Redesigning a minibinder against an Aldersonia AMP-binding protein

The starting design was a 64-residue minibinder, modelled with its first helix lying across an AMP-binding protein from Aldersonia. Every structure and outcome here was computed, and none came from a binding experiment.

Target sequence: MTDATNNRNDARGATQVEELANQLARTLVGYGVGPGTTVVTALRSTEDTRLAQKAVVRAGGRIVPVDPRLPGWRISAVAADARADVGITLGRFLSPLPPTLHWIELDDPGLQEEASAQPAGPLSEYDRIQHPWLPAEAVEMPTAAAKTNDEIRRSPETP

Starting binder: SRSPEYRALNRLMIQLKFAKGREDPDAYRGVEVNDETMREFGREILKSPALSPEDAAAVRRYLQ

The two are predicted to dock like this:
Amino acid sequence: MTDATNNRNDARGATQVEELANQLARTLVGYGVGPGTTVVTALRSTEDTRLAQKAVVRAGGRIVPVDPRLPGWRISAVAADARADVGITLGRFLSPLPPTLHWIELDDPGLQEEASAQPAGPLSEYDRIQHPWLPAEAVEMPTAAAKTNDEIRRSPETP
Amino acid sequence: SRSPEYRALNRLMIQLKFAKGREDPDAYRGVEVNDETMREFGREILKSPALSPEDAAAVRRYLQ
């Protein structure tokens, strides 16, 4: 008779990965990931990549994988071609990554705590419904910041 | 590790970026994410009535 302990350990390992992916997926839905969104994954380990990509797919988003060792300008070009403005990475990879994307750090303890509070079961269609938490009319986009970077620094002298 | 204030503000910026991107895909594409742009966003989002008290408090702490 096969060792039942070995079978249970295998099943539990796979179940834990599935549950973590579901919890992370719900966290990503809360960030606004869903149908029509594309998320870059800038990760190196097979385990981190698998977890992040399962979570994005279950949230309803699309994946664009990149190697975090690529030059930042190349990652930026890949992201621009894919119309991706958000990425998932680890804290140790962040410094050379393009700052024109918003990065979510998979290994940040605060993010991990947030994800651990989510339900671990499979997502239903209801779980993926996107709710715009912030009315677009209530908050201006930071085009003033881009304007601030160039126009304010060049403030002309008045005649 | 990131401060709770940073994480809250980063999440709010991402949420708005996705919401605005559905209306105008180019709305702030290419704007760098740095302390200056995060602070400018923080000042604007505090005007929103939809912001939860917890998120508003975190944003105010970030601006201080």
């Amino acid at each position: 008779m096969t060792d039942a302990t070995n079978n249970r350990n295998d099943a539990r390992g796979a179940t834990q990965v599935e549950e973590l992916a579901n919890q992370l997926a719900r966290t990503l839905v809360g960030y606004g990931v869903g149908p029509g969104t594309t998320v870059v994954t800038a990760l190196r380990s097979t385990e981190d990549t698998r977890l992040a990509q399962k979570a994005v797919v279950r949230a309803g988003g699309r994946i664009v994988p990149v190697d975090p060792r690529l030059p930042g300008w190349r990652i930026s070009a890949v992201a621009a071609d894919a119309r991706a403005d958000v990425g998932i990475t680890l804290g140790r990879f962040l410094s050379p990554l393009p700052p024109t994307l918003h990065w979510i750090e998979l290994d940040d303890p605060g993010l991990q705590e947030e994800a651990s509070a989510q339900p671990a079961g499979p997502l239903s269609e209801y779980d993926r419904i996107q709710h715009p938490w912030l009315p677009a009319e209530a908050v201006e986009m930071p085009t003033a910041a881009a304007k601030t970077n160039d126009e304010i620094r060049r403030s002309p002298e008045t005649p | 590790s990131r401060s709770p204030e940073y994480r809250a503000l980063n999440r709010l910026m991402i949420q708005l970026k996705f919401a605005k991107g559905r209306e105008d895909p180019d709305a702030y594409r290419g704007v760098e994410v740095n302390d200056e742009t995060m602070r400018e966003f923080g000042r604007e989002i505090l005007k929103s009535p939809a912001l939860s008290p917890e998120d508003a408090a975190a944003v105010r702490r970030y601006l201080q």

At the centre, binder I14 and F18 covered a largely nonpolar patch made of target Y31, G32, V33, T37, V86, H102 and I104. Around them, binder N10, Q15 and K20 made hydrogen bonds, while R2, R7 and R29 paired with the target's acidic E105, D108 and D85. Each round applied changes to the best binder so far, called the parent sequence.

1. I14→V with F18→I left predicted affinity about level, so the parent sequence stayed. Valine no longer reached target I104 and isoleucine missed target V33, but both still touched target V86. The patch seemed to accept smaller hydrophobic side chains, though with no net benefit.

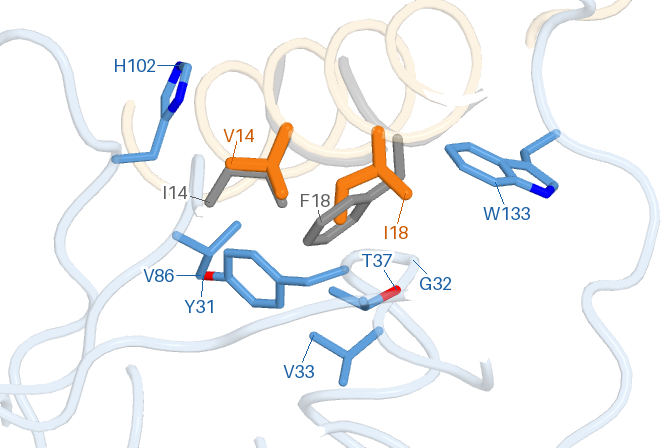
I14→V and F18→I near target Y31, T37, V86 and H102, with old side chains gray, new ones orange and target residues blue. These views use one predicted model apiece and draw its polar contacts as dashes; only those that persist from model to model count as bonds in the text.

2. With R11→D and F18→Y, the modelled interface deteriorated sharply, and both were dropped. Aspartate kept arginine's contact with target Y31 and added a hydrogen bond, but put a negative charge near target E114. Tyrosine touched the same residues as phenylalanine, and the binder shifted. Charge repulsion, a partly buried hydroxyl, or both could have been responsible.

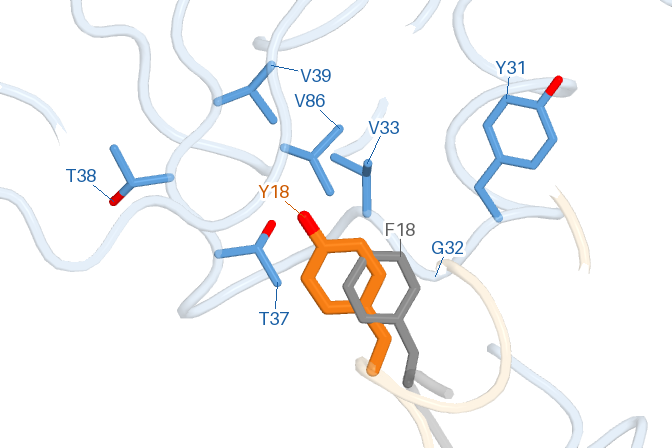
F18→Y beside target G32, V33, T37 and V86.

3. The variant with I14→M and K20→L was predicted to bind more weakly and was not kept. Methionine retained isoleucine's partners. Leucine rested on target A136 but could not replace lysine's hydrogen bond to the backbone of target V139. That loss was a plausible cost, although the binder also moved and its R22 released the backbone of target G32.

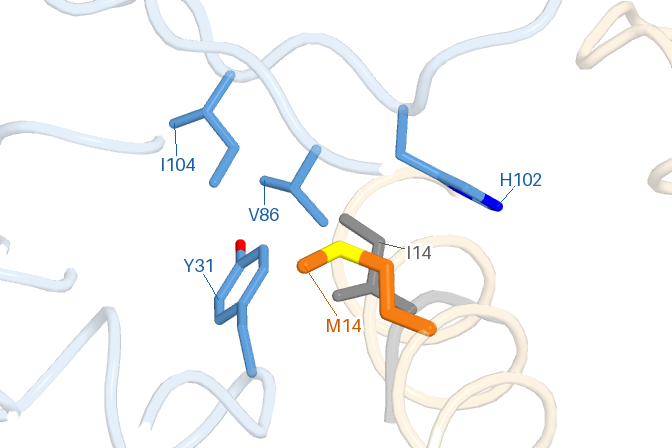
I14→M among target Y31, V86, H102 and I104.

4. N10→D and K17→R increased predicted affinity, and both entered the parent sequence. Lysine had only leaned on target D85 and H102, whereas arginine formed a salt bridge with D85 and hydrogen bonds to the target backbone at D85 and T100. Its broad guanidinium group can serve several acceptors at once, which probably helped. Binder D10 kept asparagine's hydrogen bond to target H102 but lost the one to the W103 backbone.

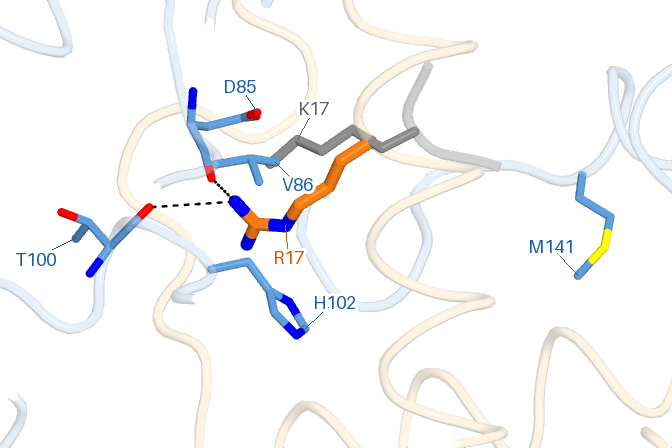
K17→R with target D85, V86, T100 and H102.

5. Q15→E plus F18→Y was far inferior by the score and was discarded. Glutamine had donated a hydrogen bond to the backbone of target G30 and lain against Y31. Glutamate, which lacks that donor, touched only target W133. Tyrosine gained a bond to the backbone of target T38, but the pair still fared badly, and either change could have contributed.

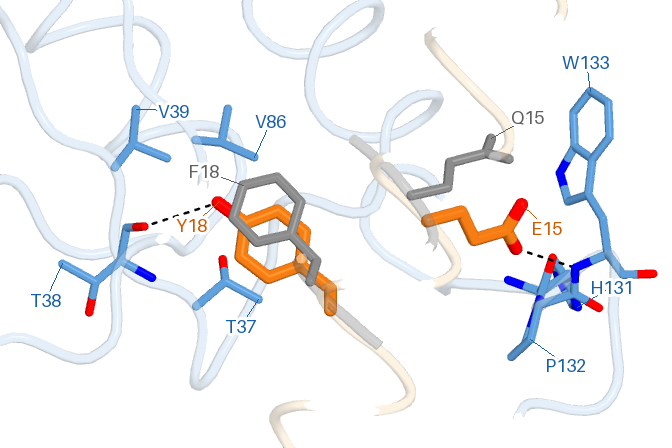
Q15→E and F18→Y near target T37, T38, V86 and W133.

6. After M13→Y and S48→D, predicted affinity decreased steeply, leaving the parent sequence in place. Tyrosine sat on target H102 as methionine had. Aspartate turned serine's glancing contact into hydrogen bonds with target W133 and the A136 backbone. The local contacts did not explain the result, though binder R7 lost its bonds to target Y31 and D108, and a charge among nonpolar residues may have been costly.

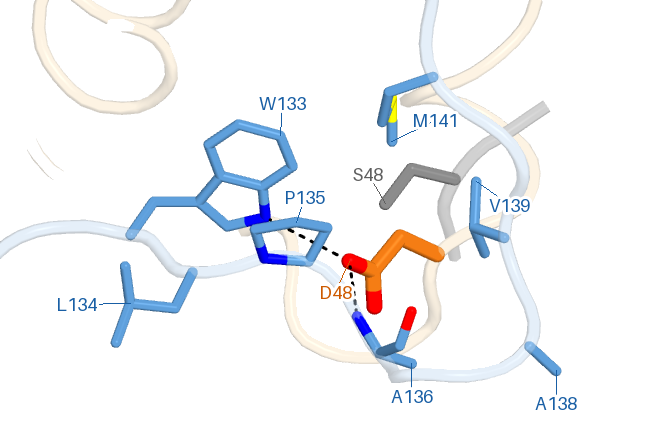
S48→D alongside target W133, P135, A136 and V139.

7. R17→K with D24→T was inferior by the score, so neither was retained. Lysine kept only a contact with target H102, giving up arginine's salt bridge and backbone bonds. Binder position 24 had no stable partner before or after, which pointed to the arginine as the likelier loss and agreed with round 4.

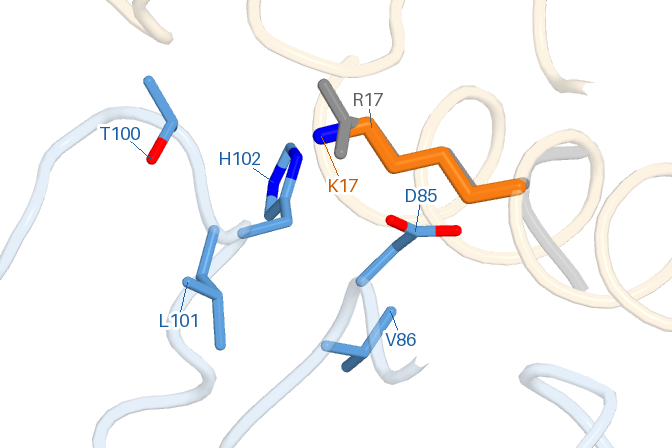
R17→K near target D85, T100 and H102.

8. R2→N, D10→H and P25→D together improved the modelled interface and were carried forward. Asparagine replaced the salt bridge to target E105 with a hydrogen bond and kept the backbone bond to target D108. Histidine held target H102 much as aspartate had, while binder D25 lost proline's contact with target R83. These contacts offered no clear reason for the gain.

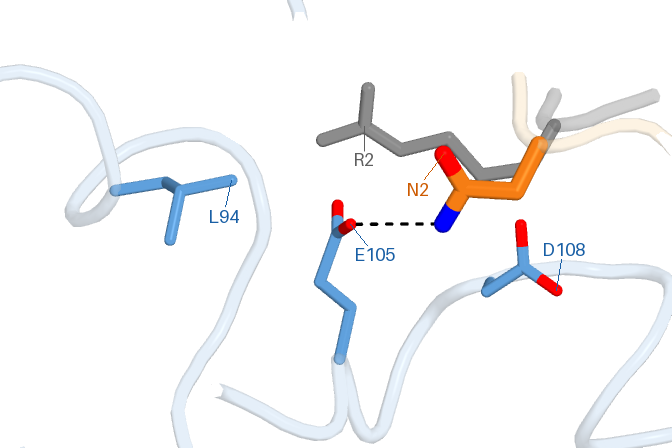
R2→N with target L94, E105 and D108.

9. Combining Q15→E with G21→R gave a binder predicted to bind far more weakly, and it was set aside. Arginine reached target R83 and formed a salt bridge with D85, where glycine had made no lasting contact. Glutamate again lost target G30 and Y31, however, and the binder shifted, with its N2 losing the bonds to target E105 and D108. The repeat cast suspicion on E15.

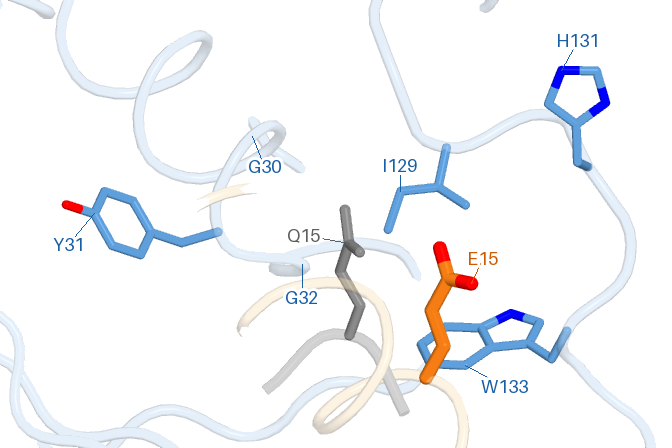
Q15→E near target G30, Y31 and W133.

10. H10→D, M13→F and Q15→E were far inferior by the score and were rejected. The original residues had engaged target H102, G30 and Y31, but the variant could not be placed reliably, so its contacts were unknown.

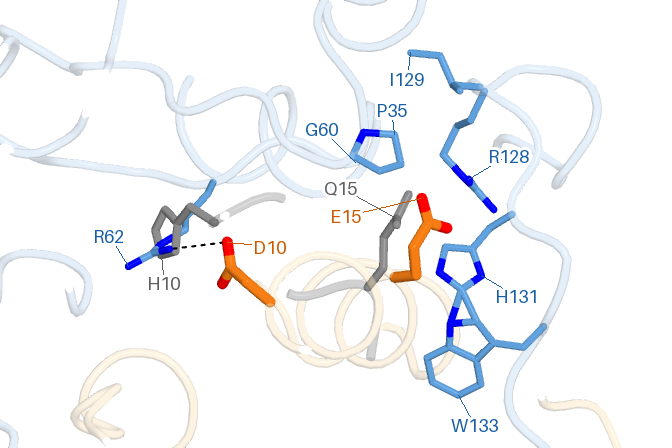
Q15→E and H10→D, drawn with target R128, I129, H131 and W133.

11. Binder changes G30→D, D35→L and E44→K decreased predicted affinity greatly and were not adopted. Glycine had only grazed target T100, glutamate had brushed target V139 and E140, and binder D35 had no regular partner. No dependable binding arrangement emerged. Such light contacts did not account for this, and an effect on the binder's own loop or second helix was only a possibility.

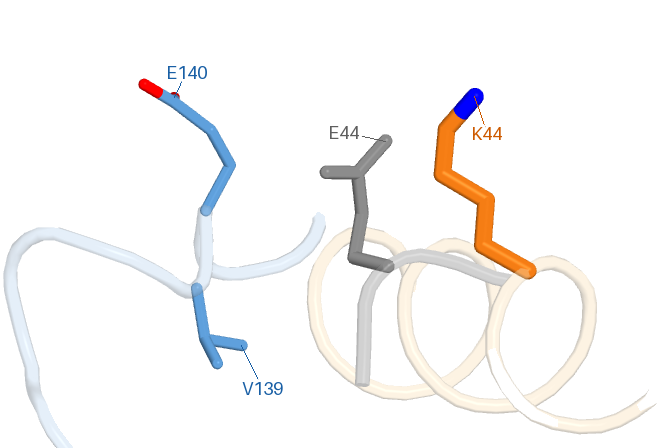
E44→K near target V139 and E140, with the variant superimposed on the parent's pose.

12. With H10→D and Q15→E, predicted affinity again decreased sharply, and the parent sequence stood. The binder's position was uncertain, as in round 10, so M13→F was not needed for that kind of result. Because D10 had served in an earlier parent, losing glutamine's hold on target G30 and Y31 seemed the likelier cause.

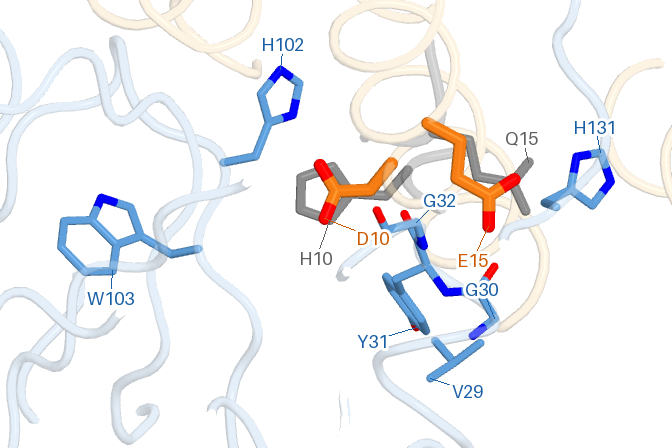
Q15→E and H10→D near target G30, Y31 and H102, with the variant overlaid on the parent's pose.

13. The R11→M and E23→G variant was predicted to bind much more weakly and went no further. Binder R11 had rested on target Y31, while E23 had no consistent contact. The new placement was too uncertain to interpret, although glycine generally destabilizes helices and might have loosened this one.

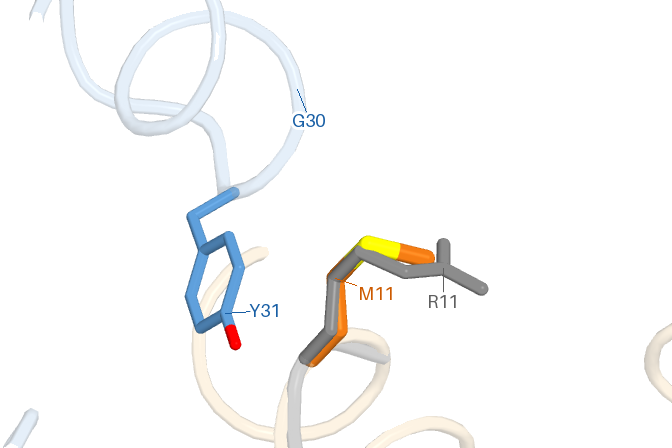
R11→M beside target G30 and Y31.

14. G21→R and A27→M gave a design predicted to bind more tightly, which became the parent sequence. Neither position had been steadily engaged before. Arginine now formed a salt bridge with target D85 and bonded to the backbone of target R83, despite that residue's like charge, while methionine only skimmed target M141. The binder shifted, bringing its A19 onto target A136 and its I45 and S48 onto target A138. Arginine looked the larger contributor, and its presence here further implicated Q15→E in round 9.

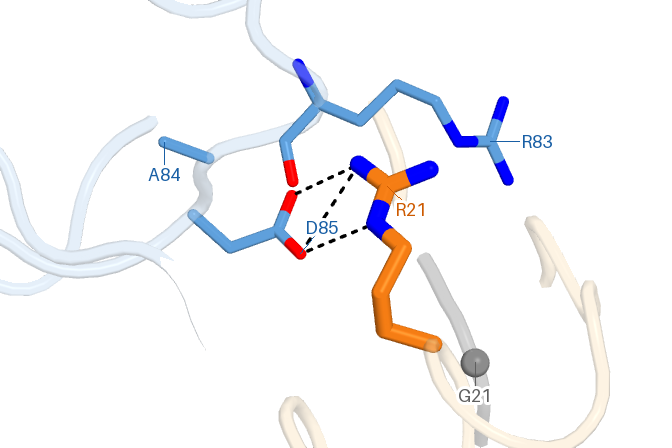
G21→R with target R83, A84 and D85, the previous binder superimposed on the new pose.

15. Under R7→K and binder T37→L, the modelled interface deteriorated badly, and both were abandoned. Lysine traded arginine's contact with target G110 for a salt bridge to D108, while binder N2 lost its grip on target E105 and D108. Leucine gave up threonine's contact with target K147. The added charge pairing evidently did not compensate, and either change could have done the harm.

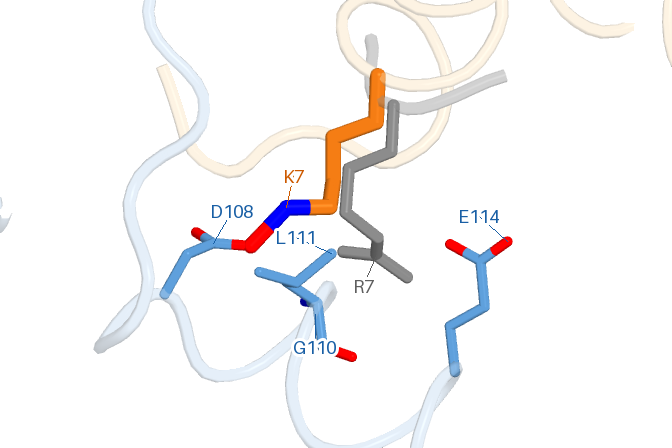
R7→K near target D108, G110, L111 and E114.

16. R7→H, E36→I and F41→V proved far inferior by the score, so the parent sequence remained. Binder R7 had lain against target G110 and F41 against target V139, with E36 just reaching target K147. Shortening R7 and F41 might have removed useful packing, but there was no trustworthy model of the complex to confirm it.

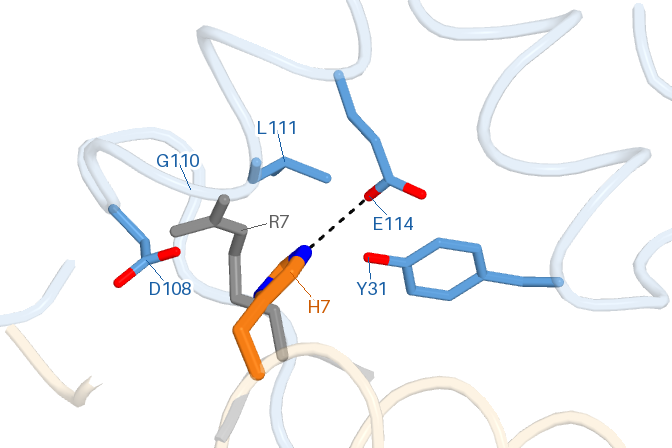
R7→H with target Y31, D108, G110 and E114.

17. K20→G with E32→D decreased predicted affinity and was not taken up. Aspartate stayed on target P99, as glutamate had. Glycine lost lysine's hydrogen bonds to the target backbone at A136 and V139, and binder L16 and A19 left A136 as the pose moved. Together with round 3, this suggested that K20 helped secure that edge.

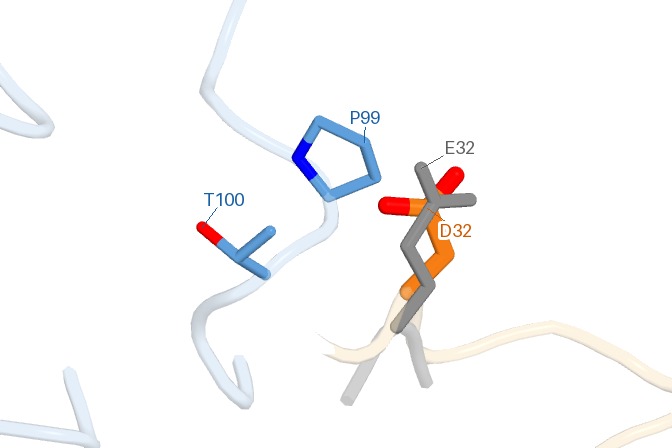
E32→D beside target P99 and T100.

The best design overall came from round 14. It carried R2→N, N10→H, K17→R, G21→R, P25→D and A27→M, was far superior to the start by the score, and had a confidently modelled interface.

Final binder: SNSPEYRALHRLMIQLRFAKRREDDDMYRGVEVNDETMREFGREILKSPALSPEDAAAVRRYLQ

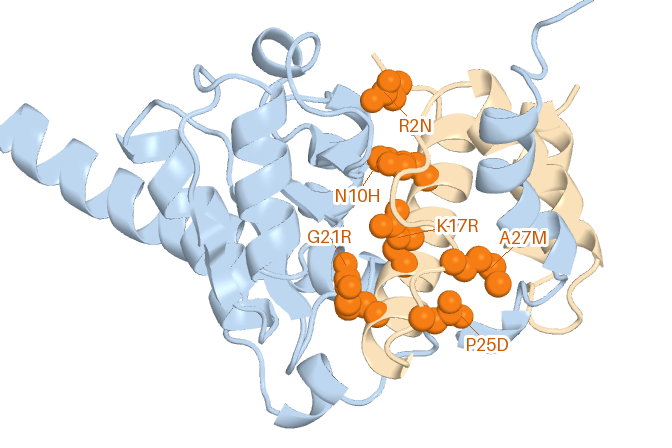
The final complex, with the target pale blue, the binder pale orange and side chains that differ from the start shown as orange spheres.

For this target, the predictions favored a first helix with hydrophobic residues at binder positions 14 and 18, covering the patch around target V86. Isoleucine and phenylalanine served, and a smaller pair did about as well. Around that centre they favored side chains that donate hydrogen bonds to the target backbone, with binder Q15 reaching target G30 and binder K20 reaching target A136 and V139. Arginines at binder positions 17 and 21 suited target D85. The best design also kept polar partners for target E105 and H102 at binder positions 2 and 10, arginines at 7 and 11, and nonpolar F41 and I45 against target V139.

The predictions most consistently disfavored variants with glutamate at binder position 15. They also went against those with tyrosine at 18, an acid at 48, or replacements of R7, R11 or K20. Since every round combined changes, these preferences for individual positions remained inferences.